# Designing a minibinder against a bacterial restriction endonuclease domain

The target is a restriction endonuclease domain-containing protein from an unclassified bacterium.

Target sequence: MRLVRAARSQYAASGYTRIFADLPGERPPRSLHLPGFSPSRPDLTGRDPANRLLVVEVETCDTLDLEETARQWQLFRAYADNCGGEFHLVVPEECRDRATEILDRLSLRVDRLLSFPLAEA

Starting binder sequence: MFYAQVFEELGDRADDLAEEGGFSYDAEIQDEFITEVIEKNPDFDPSKYSASDIALAAYDLFRAYVESQ

Here is the predicted structure of the unmutated complex.
């Protein structure tokens, strides 16, 4: 939750628009569907100044190694490629290196990897 | 191909309608309507149709669905 809010604030400050985030009292992003993949809802979506779709997934250190997480990343990567958008991954700074290792193992590229401190907020 | 572009354009229109009408819907219904538009067009040729063409046709199905509720 706090990482989603931090990412939302940073994207809004960077000129992204039409931001939907999976936060209490807000409208979450749509579940994304693509033939050949199980659908899933990203934590945040938006549009860059060129109106390209941004898909963002936010993880905790505990979720990085889950099989379902890998499936979500593969869907979001493929969806972004299919529509000419971007896929960004947001993780706690404490496990950024682990996230990089997993991406390398999956041969999966993100357009941006963001990290934030886990502490308080 | 351009499926995600269709899905996004349909979703934007469907979300606007849902907000105006005060209802929610499952995104799976978008997938069903897009599929129906594509399958009902036996001469479908992606080079001859834009993502917007397909999204608007699927949106017509979505509006009819909403009105039937």

Every structure and every effect on binding described here is a computational prediction, not a measurement.

## The binder's first and second helices

Problem: What does the substitution D16W do in the binder's helix 1?

Solution: Computed binding goes down sharply. D16 has no steady contact with the target, yet the tryptophan variant cannot be placed reliably, so lost side-chain contacts do not explain the result. The starting design remains the parent, the best design so far, and changes only when a variant improves on it.

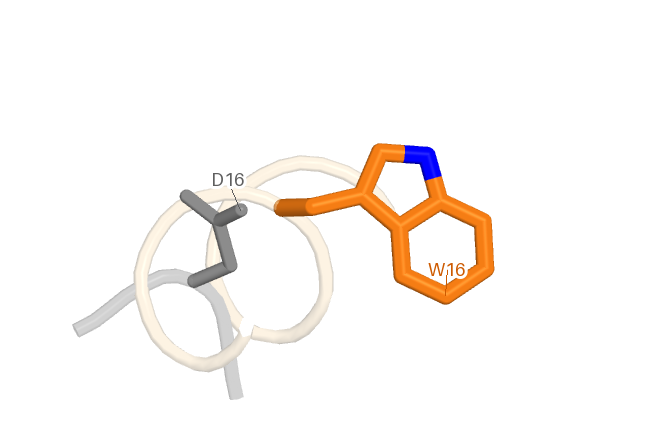
D16W, with no target residue near enough to draw; in the close-ups, old side chains are gray, new ones orange and target residues blue. Only one of the repeated predictions is pictured each time, with dashes for its possible hydrogen bonds; some don't hold up in repeat predictions, and the text doesn't count them.

Problem: How does the binder respond to A27Q in helix 2?

Solution: Predicted affinity is much lower. The alanine only grazes the target's S31 and H33, and with glutamine no convincing complex forms. The longer side chain may be hard to fit beside this target loop.

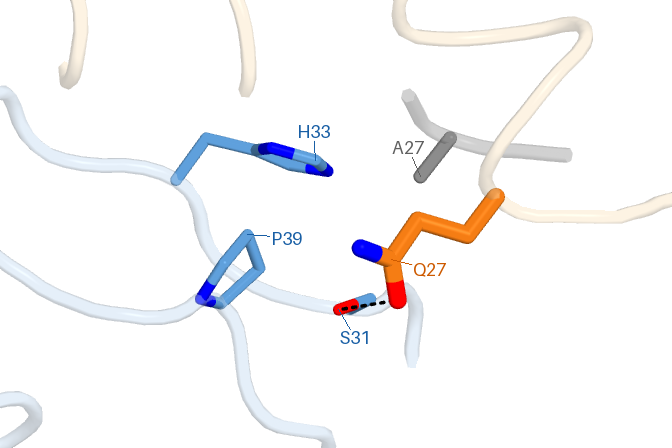
A27Q beside target S31, H33 and P39.

Problem: What follows from E8P in helix 1?

Solution: The modelled interaction gets far weaker. E8 forms salt bridges with target R30 and R47, rests against L53 and Y79, and hydrogen-bonds to Y79. Proline lacks the charge and reach for this and tends to disrupt helices, either of which could explain why its binding mode is uncertain.

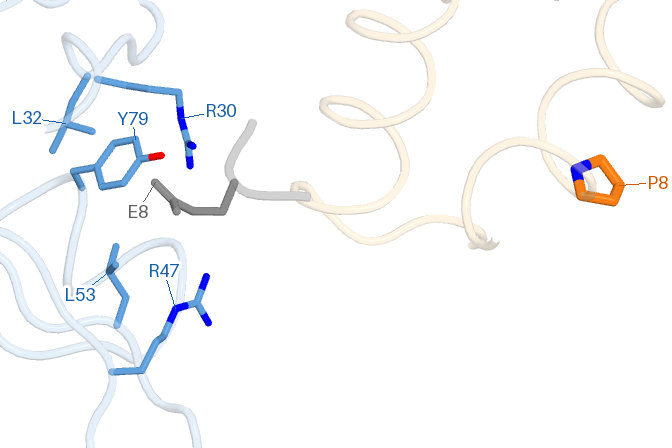
E8P, overlaid on the parent's pose, with target R30, L32, R47, L53 and Y79.

Problem: What is the effect of F7L, also in helix 1?

Solution: It is expected to reduce affinity greatly. F7 lies against target L32, H33 and Y79, whereas the leucine variant finds no dependable pose. Leucine is still hydrophobic, so the size and flat shape of the ring probably matter.

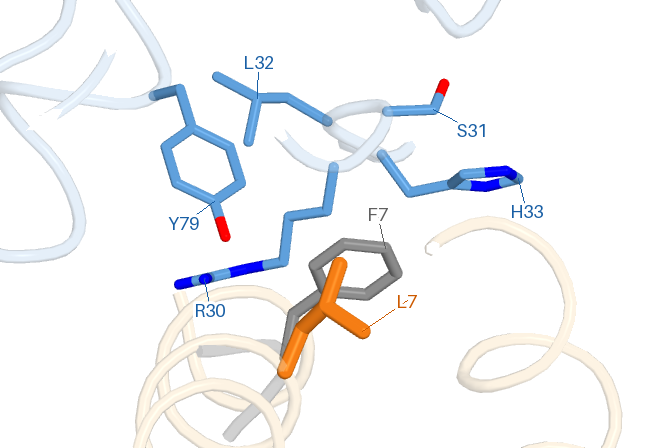
F7L among target R30, S31, L32, H33 and Y79.

## Helix 2 and the N-terminal loop

Problem: How does D31H fare in the binder's helix 2?

Solution: Predicted affinity is higher, and this variant becomes the parent. Both side chains sit against target H33, but the binder's E28 now also hydrogen-bonds to it. Removing a negative charge near E28 may help that bond form.

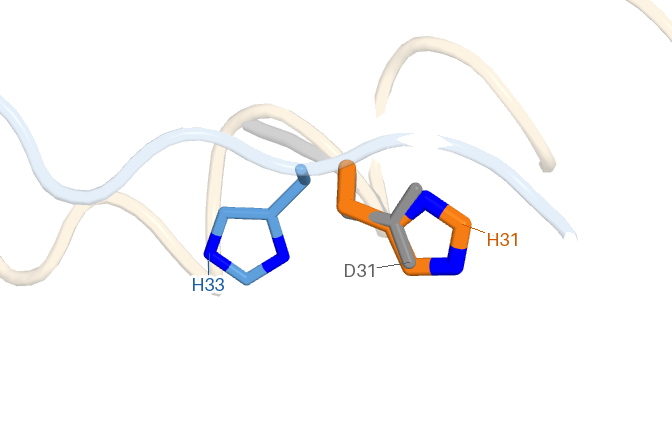
D31H next to target H33.

Problem: What does F2T do in the binder's N-terminal loop?

Solution: Computed binding stays about level, so F2 is kept. The phenylalanine hardly reaches target N82, while threonine nestles against it and hydrogen-bonds to both its side chain and its backbone. Binder Q5 also gains contact with target C83. Extra contacts do not always improve a prediction.

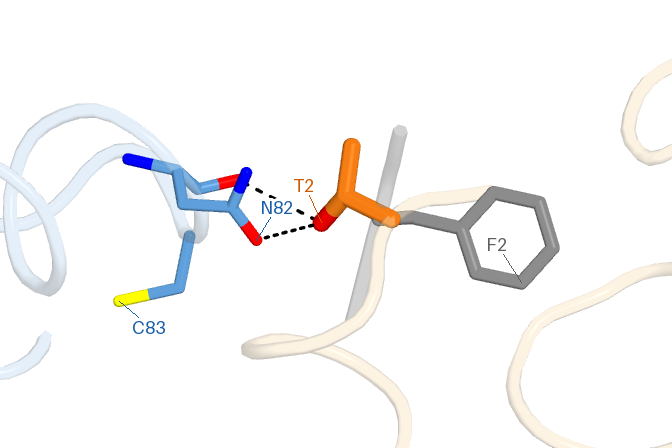
F2T with target N82 and C83.

Problem: What happens when F7Y adds a hydroxyl to the ring in helix 1?

Solution: Computed binding drops steeply. In this parent, F7 presses on target H33 and Y79, but with tyrosine the binder's placement is unreliable. Taken with F7L, this suggests a close-fitting site that needs the ring and has no room or partner for a polar tip.

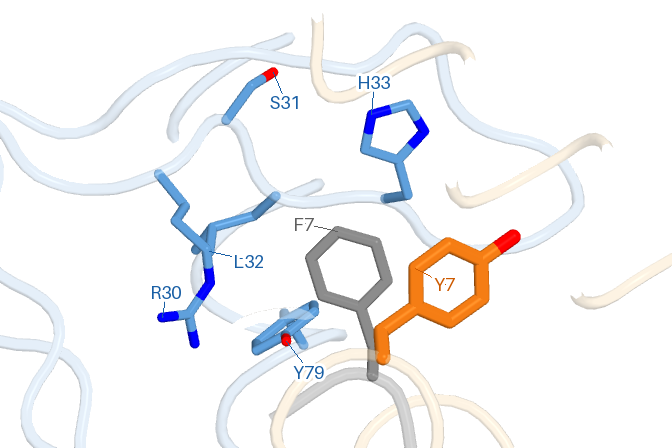
F7Y among target R30, S31, L32, H33 and Y79.

Problem: What does A27T bring to the binder's helix 2?

Solution: The modelled interaction gets stronger, and the substitution joins D31H in the parent. The alanine rests on target S31. Threonine instead contacts target R30 and hydrogen-bonds to H33, while binder E28 loses its own bond to H33. Threonine seems to offer a polar group at the right distance without the length of glutamine.

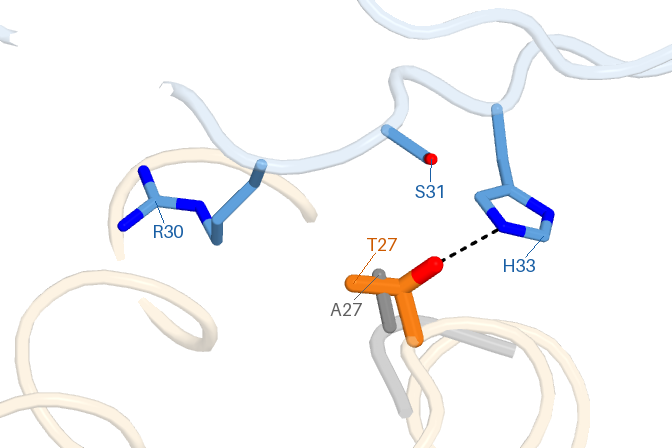
A27T with target R30, S31 and H33.

Problem: Where does T27H, at the same binder position, lead?

Solution: It leads to much lower predicted affinity. Histidine keeps the contact with target R30 but trades the hydrogen bond to H33 for one to the backbone of target S31. Since glutamine also fares poorly, this position appears to need a small side chain.

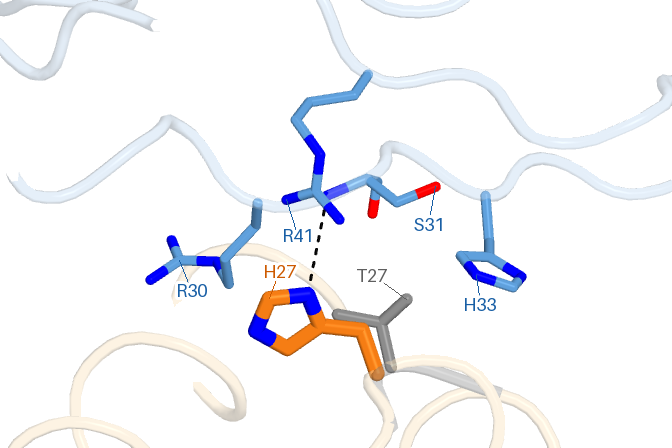
T27H with target R30, S31, H33 and R41.

Problem: How does the N-terminal loop respond to F2K?

Solution: The modelled interaction weakens greatly. Lysine, like phenylalanine, only brushes target N82. Binder M1 loses its backbone hydrogen bond to N82, although binder D12 gains a salt bridge with target R47. Neutral threonine is tolerated here, so the positive charge may be unwelcome on an arginine-rich target, or lysine may shift the loop.

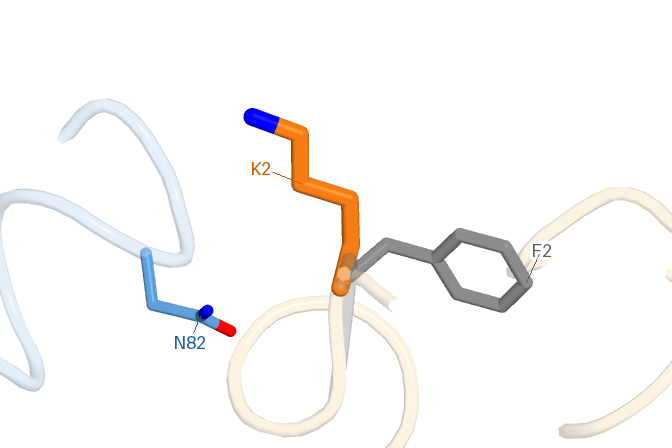
F2K near target N82.

## The N-terminus and the start of helix 1

Problem: What is the result of Y3G in the binder's helix 1?

Solution: A large loss of affinity is predicted. Y3 covers target H33, L34 and P35, and its backbone hydrogen-bonds to N82. With glycine, the model settles on no clear arrangement. Losing the ring presumably leaves that patch uncovered, and glycine's flexibility may also loosen the helix.

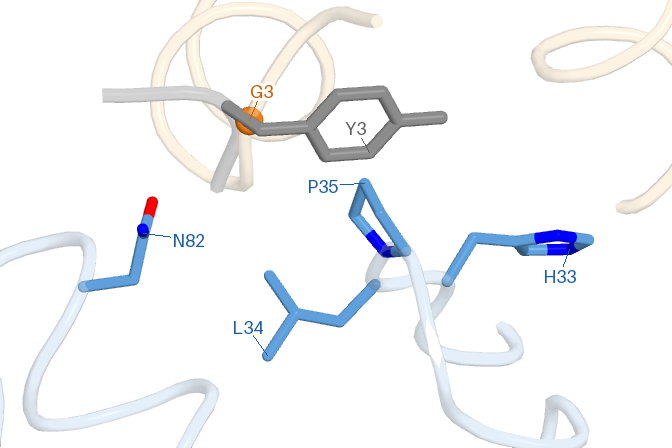
Y3G with target H33, L34, P35 and N82.

Problem: What does F7S do to the same helix?

Solution: Computed binding goes far down. F7 lies against target L32, H33 and Y79, but serine only skims Y79. Further along the binder, G11 loses its backbone hydrogen bond to target R30, D15 stops packing against that arginine, and E19 loses its salt bridge with target R27.

The binder gains a salt bridge from D12 to target R47 and a hydrogen bond from E28 to target H33, but these do not compensate. The phenyl ring probably helps seat the whole helix.

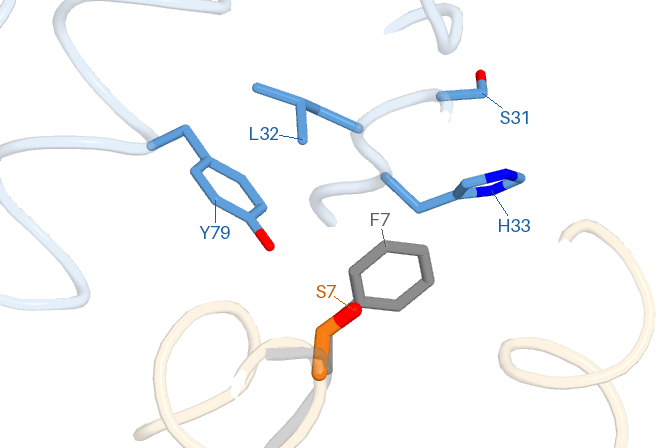
F7S with target S31, L32, H33 and Y79.

Problem: How does M1N, at the binder's first residue, compare with the parent?

Solution: Its predicted affinity is far lower, and its position on the target is uncertain. M1 hydrogen-bonds to target N82 through its backbone, which asparagine could also do, so that contact alone does not explain the loss.

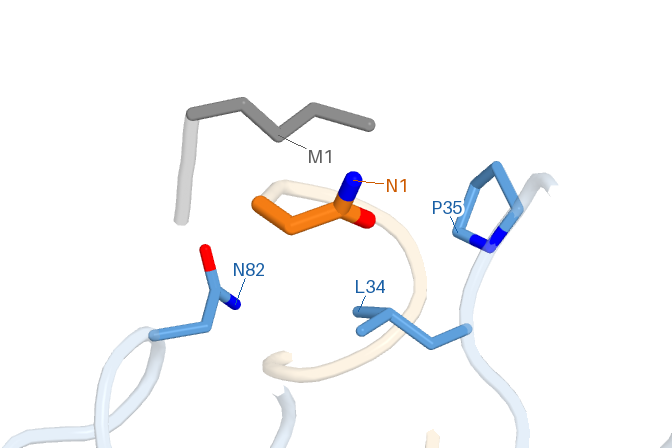
M1N near target L34, P35 and N82.

Problem: What comes of E8L in helix 1?

Solution: The modelled interaction becomes much weaker, with no trustworthy pose. Leucine suits helices and could in principle lie against target L53 and Y79, but it cannot reproduce the salt bridges to target R30 and R47 or the hydrogen bond to Y79. Together with E8P, this points to a need for the carboxylate.

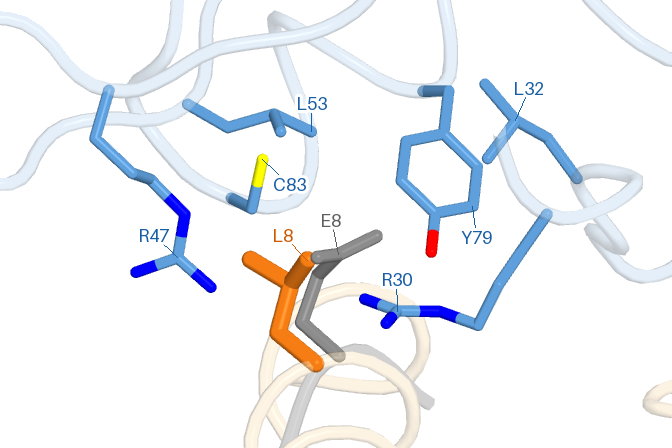
E8L among target R30, L32, R47, L53, Y79 and C83.

## The binder's surface around target H33

Problem: What does Q30D do in the binder's helix 2?

Solution: It is expected to reduce affinity sharply. Binder Q30 makes only glancing contact with target R30, and the aspartate variant does not dock convincingly, despite the opposite charge nearby. Aspartate's low helix propensity may contribute, but the contacts give no clear reason.

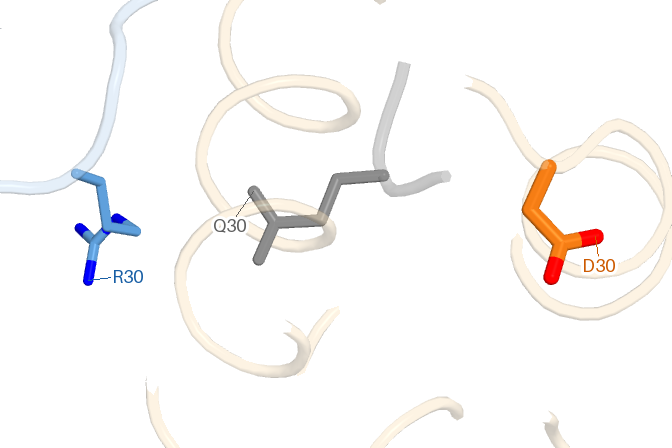
Q30D, overlaid on the parent's pose, near target R30.

Problem: How does Q30M fare at that binder position?

Solution: Computed binding goes up, and the new parent carries Q30M along with D31H and A27T. Methionine touches target R30 as lightly as glutamine does, while binder T27 gains contact with target S31. The benefit may be indirect, since methionine, unlike aspartate, favors a helix and could help position its neighbors.

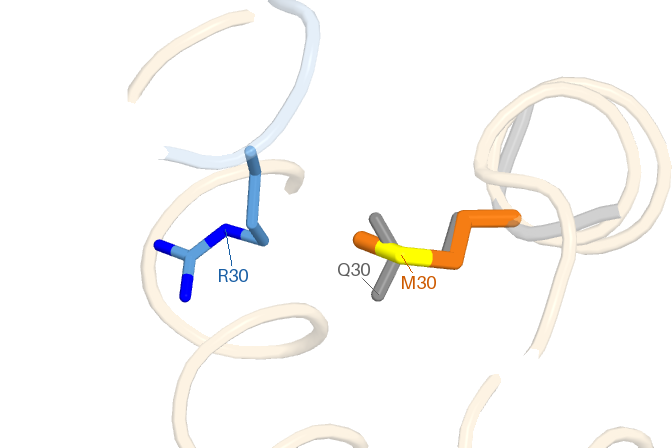
Q30M near target R30.

Problem: What happens when H31D restores the binder's original aspartate?

Solution: Predicted affinity is essentially unchanged, so H31 stays. Histidine rests against target H33, whereas aspartate only grazes it. The earlier advantage of histidine seems to depend on its surroundings, perhaps because binder T27 now supplies the hydrogen bond to H33.

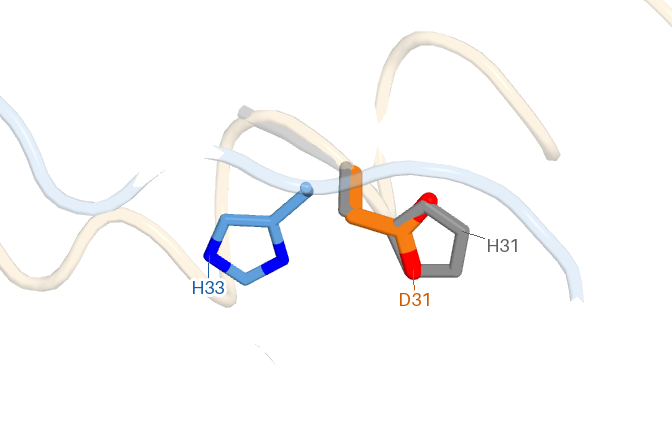
H31D next to target H33.

Problem: What is the effect of Y3V in helix 1?

Solution: The modelled interaction gets considerably weaker. Of the tyrosine's contacts with target H33, L34, P35 and N82, valine keeps only P35. Binder H31 also loses contact with target H33, though binder T27 gains contact with target R30. Like glycine, valine is probably too small to span the patch.

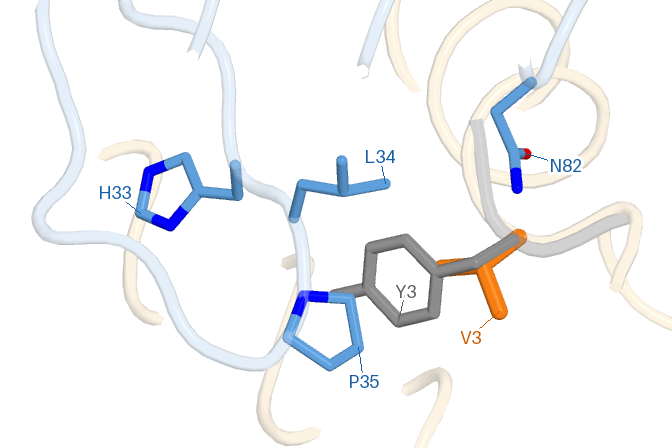
Y3V with target H33, L34, P35 and N82.

## The complete interface

The best design combines A27T, Q30M and D31H. Its predicted affinity is much higher than that of the starting design, and its interface is modelled with confidence.

Final binder sequence: MFYAQVFEELGDRADDLAEEGGFSYDTEIMHEFITEVIEKNPDFDPSKYSASDIALAAYDLFRAYVESQ

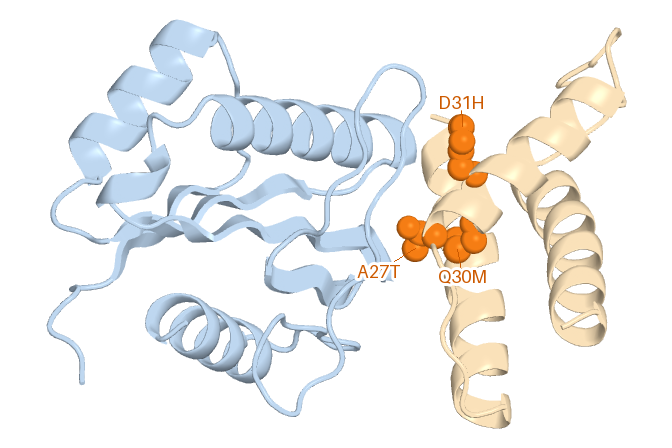
The final complex, with the target in pale blue, the binder in pale orange and side chains that differ from the start as orange spheres.

The predictions favor a binder whose helix 1 carries the interface. It needs a large aromatic residue at position 3 to cover target H33, L34 and P35, phenylalanine at 7 against target H33 and Y79, and glutamate at 8 to engage target R30, R47 and Y79. Binder D12, D15 and E19 extend the acidic face toward target R18, R30 and R27, though their importance is untested. The binder's N-terminus lies along target N82, with methionine preferred at 1 and phenylalanine or threonine accepted at 2.

On helix 2, the predictions favor a small polar threonine at 27, hydrogen-bonded to target H33, and methionine at 30. Histidine and aspartate do about equally well at 31 once those are in place.

They argue against shrinking the rings at binder positions 3 and 7, adding a hydroxyl at 7, removing the carboxylate at 8, or placing a large side chain at 27. Asparagine at 1, lysine at 2, tryptophan at 16 and aspartate at 30 are also disfavored, so even a position with little direct contact can carry a large predicted cost.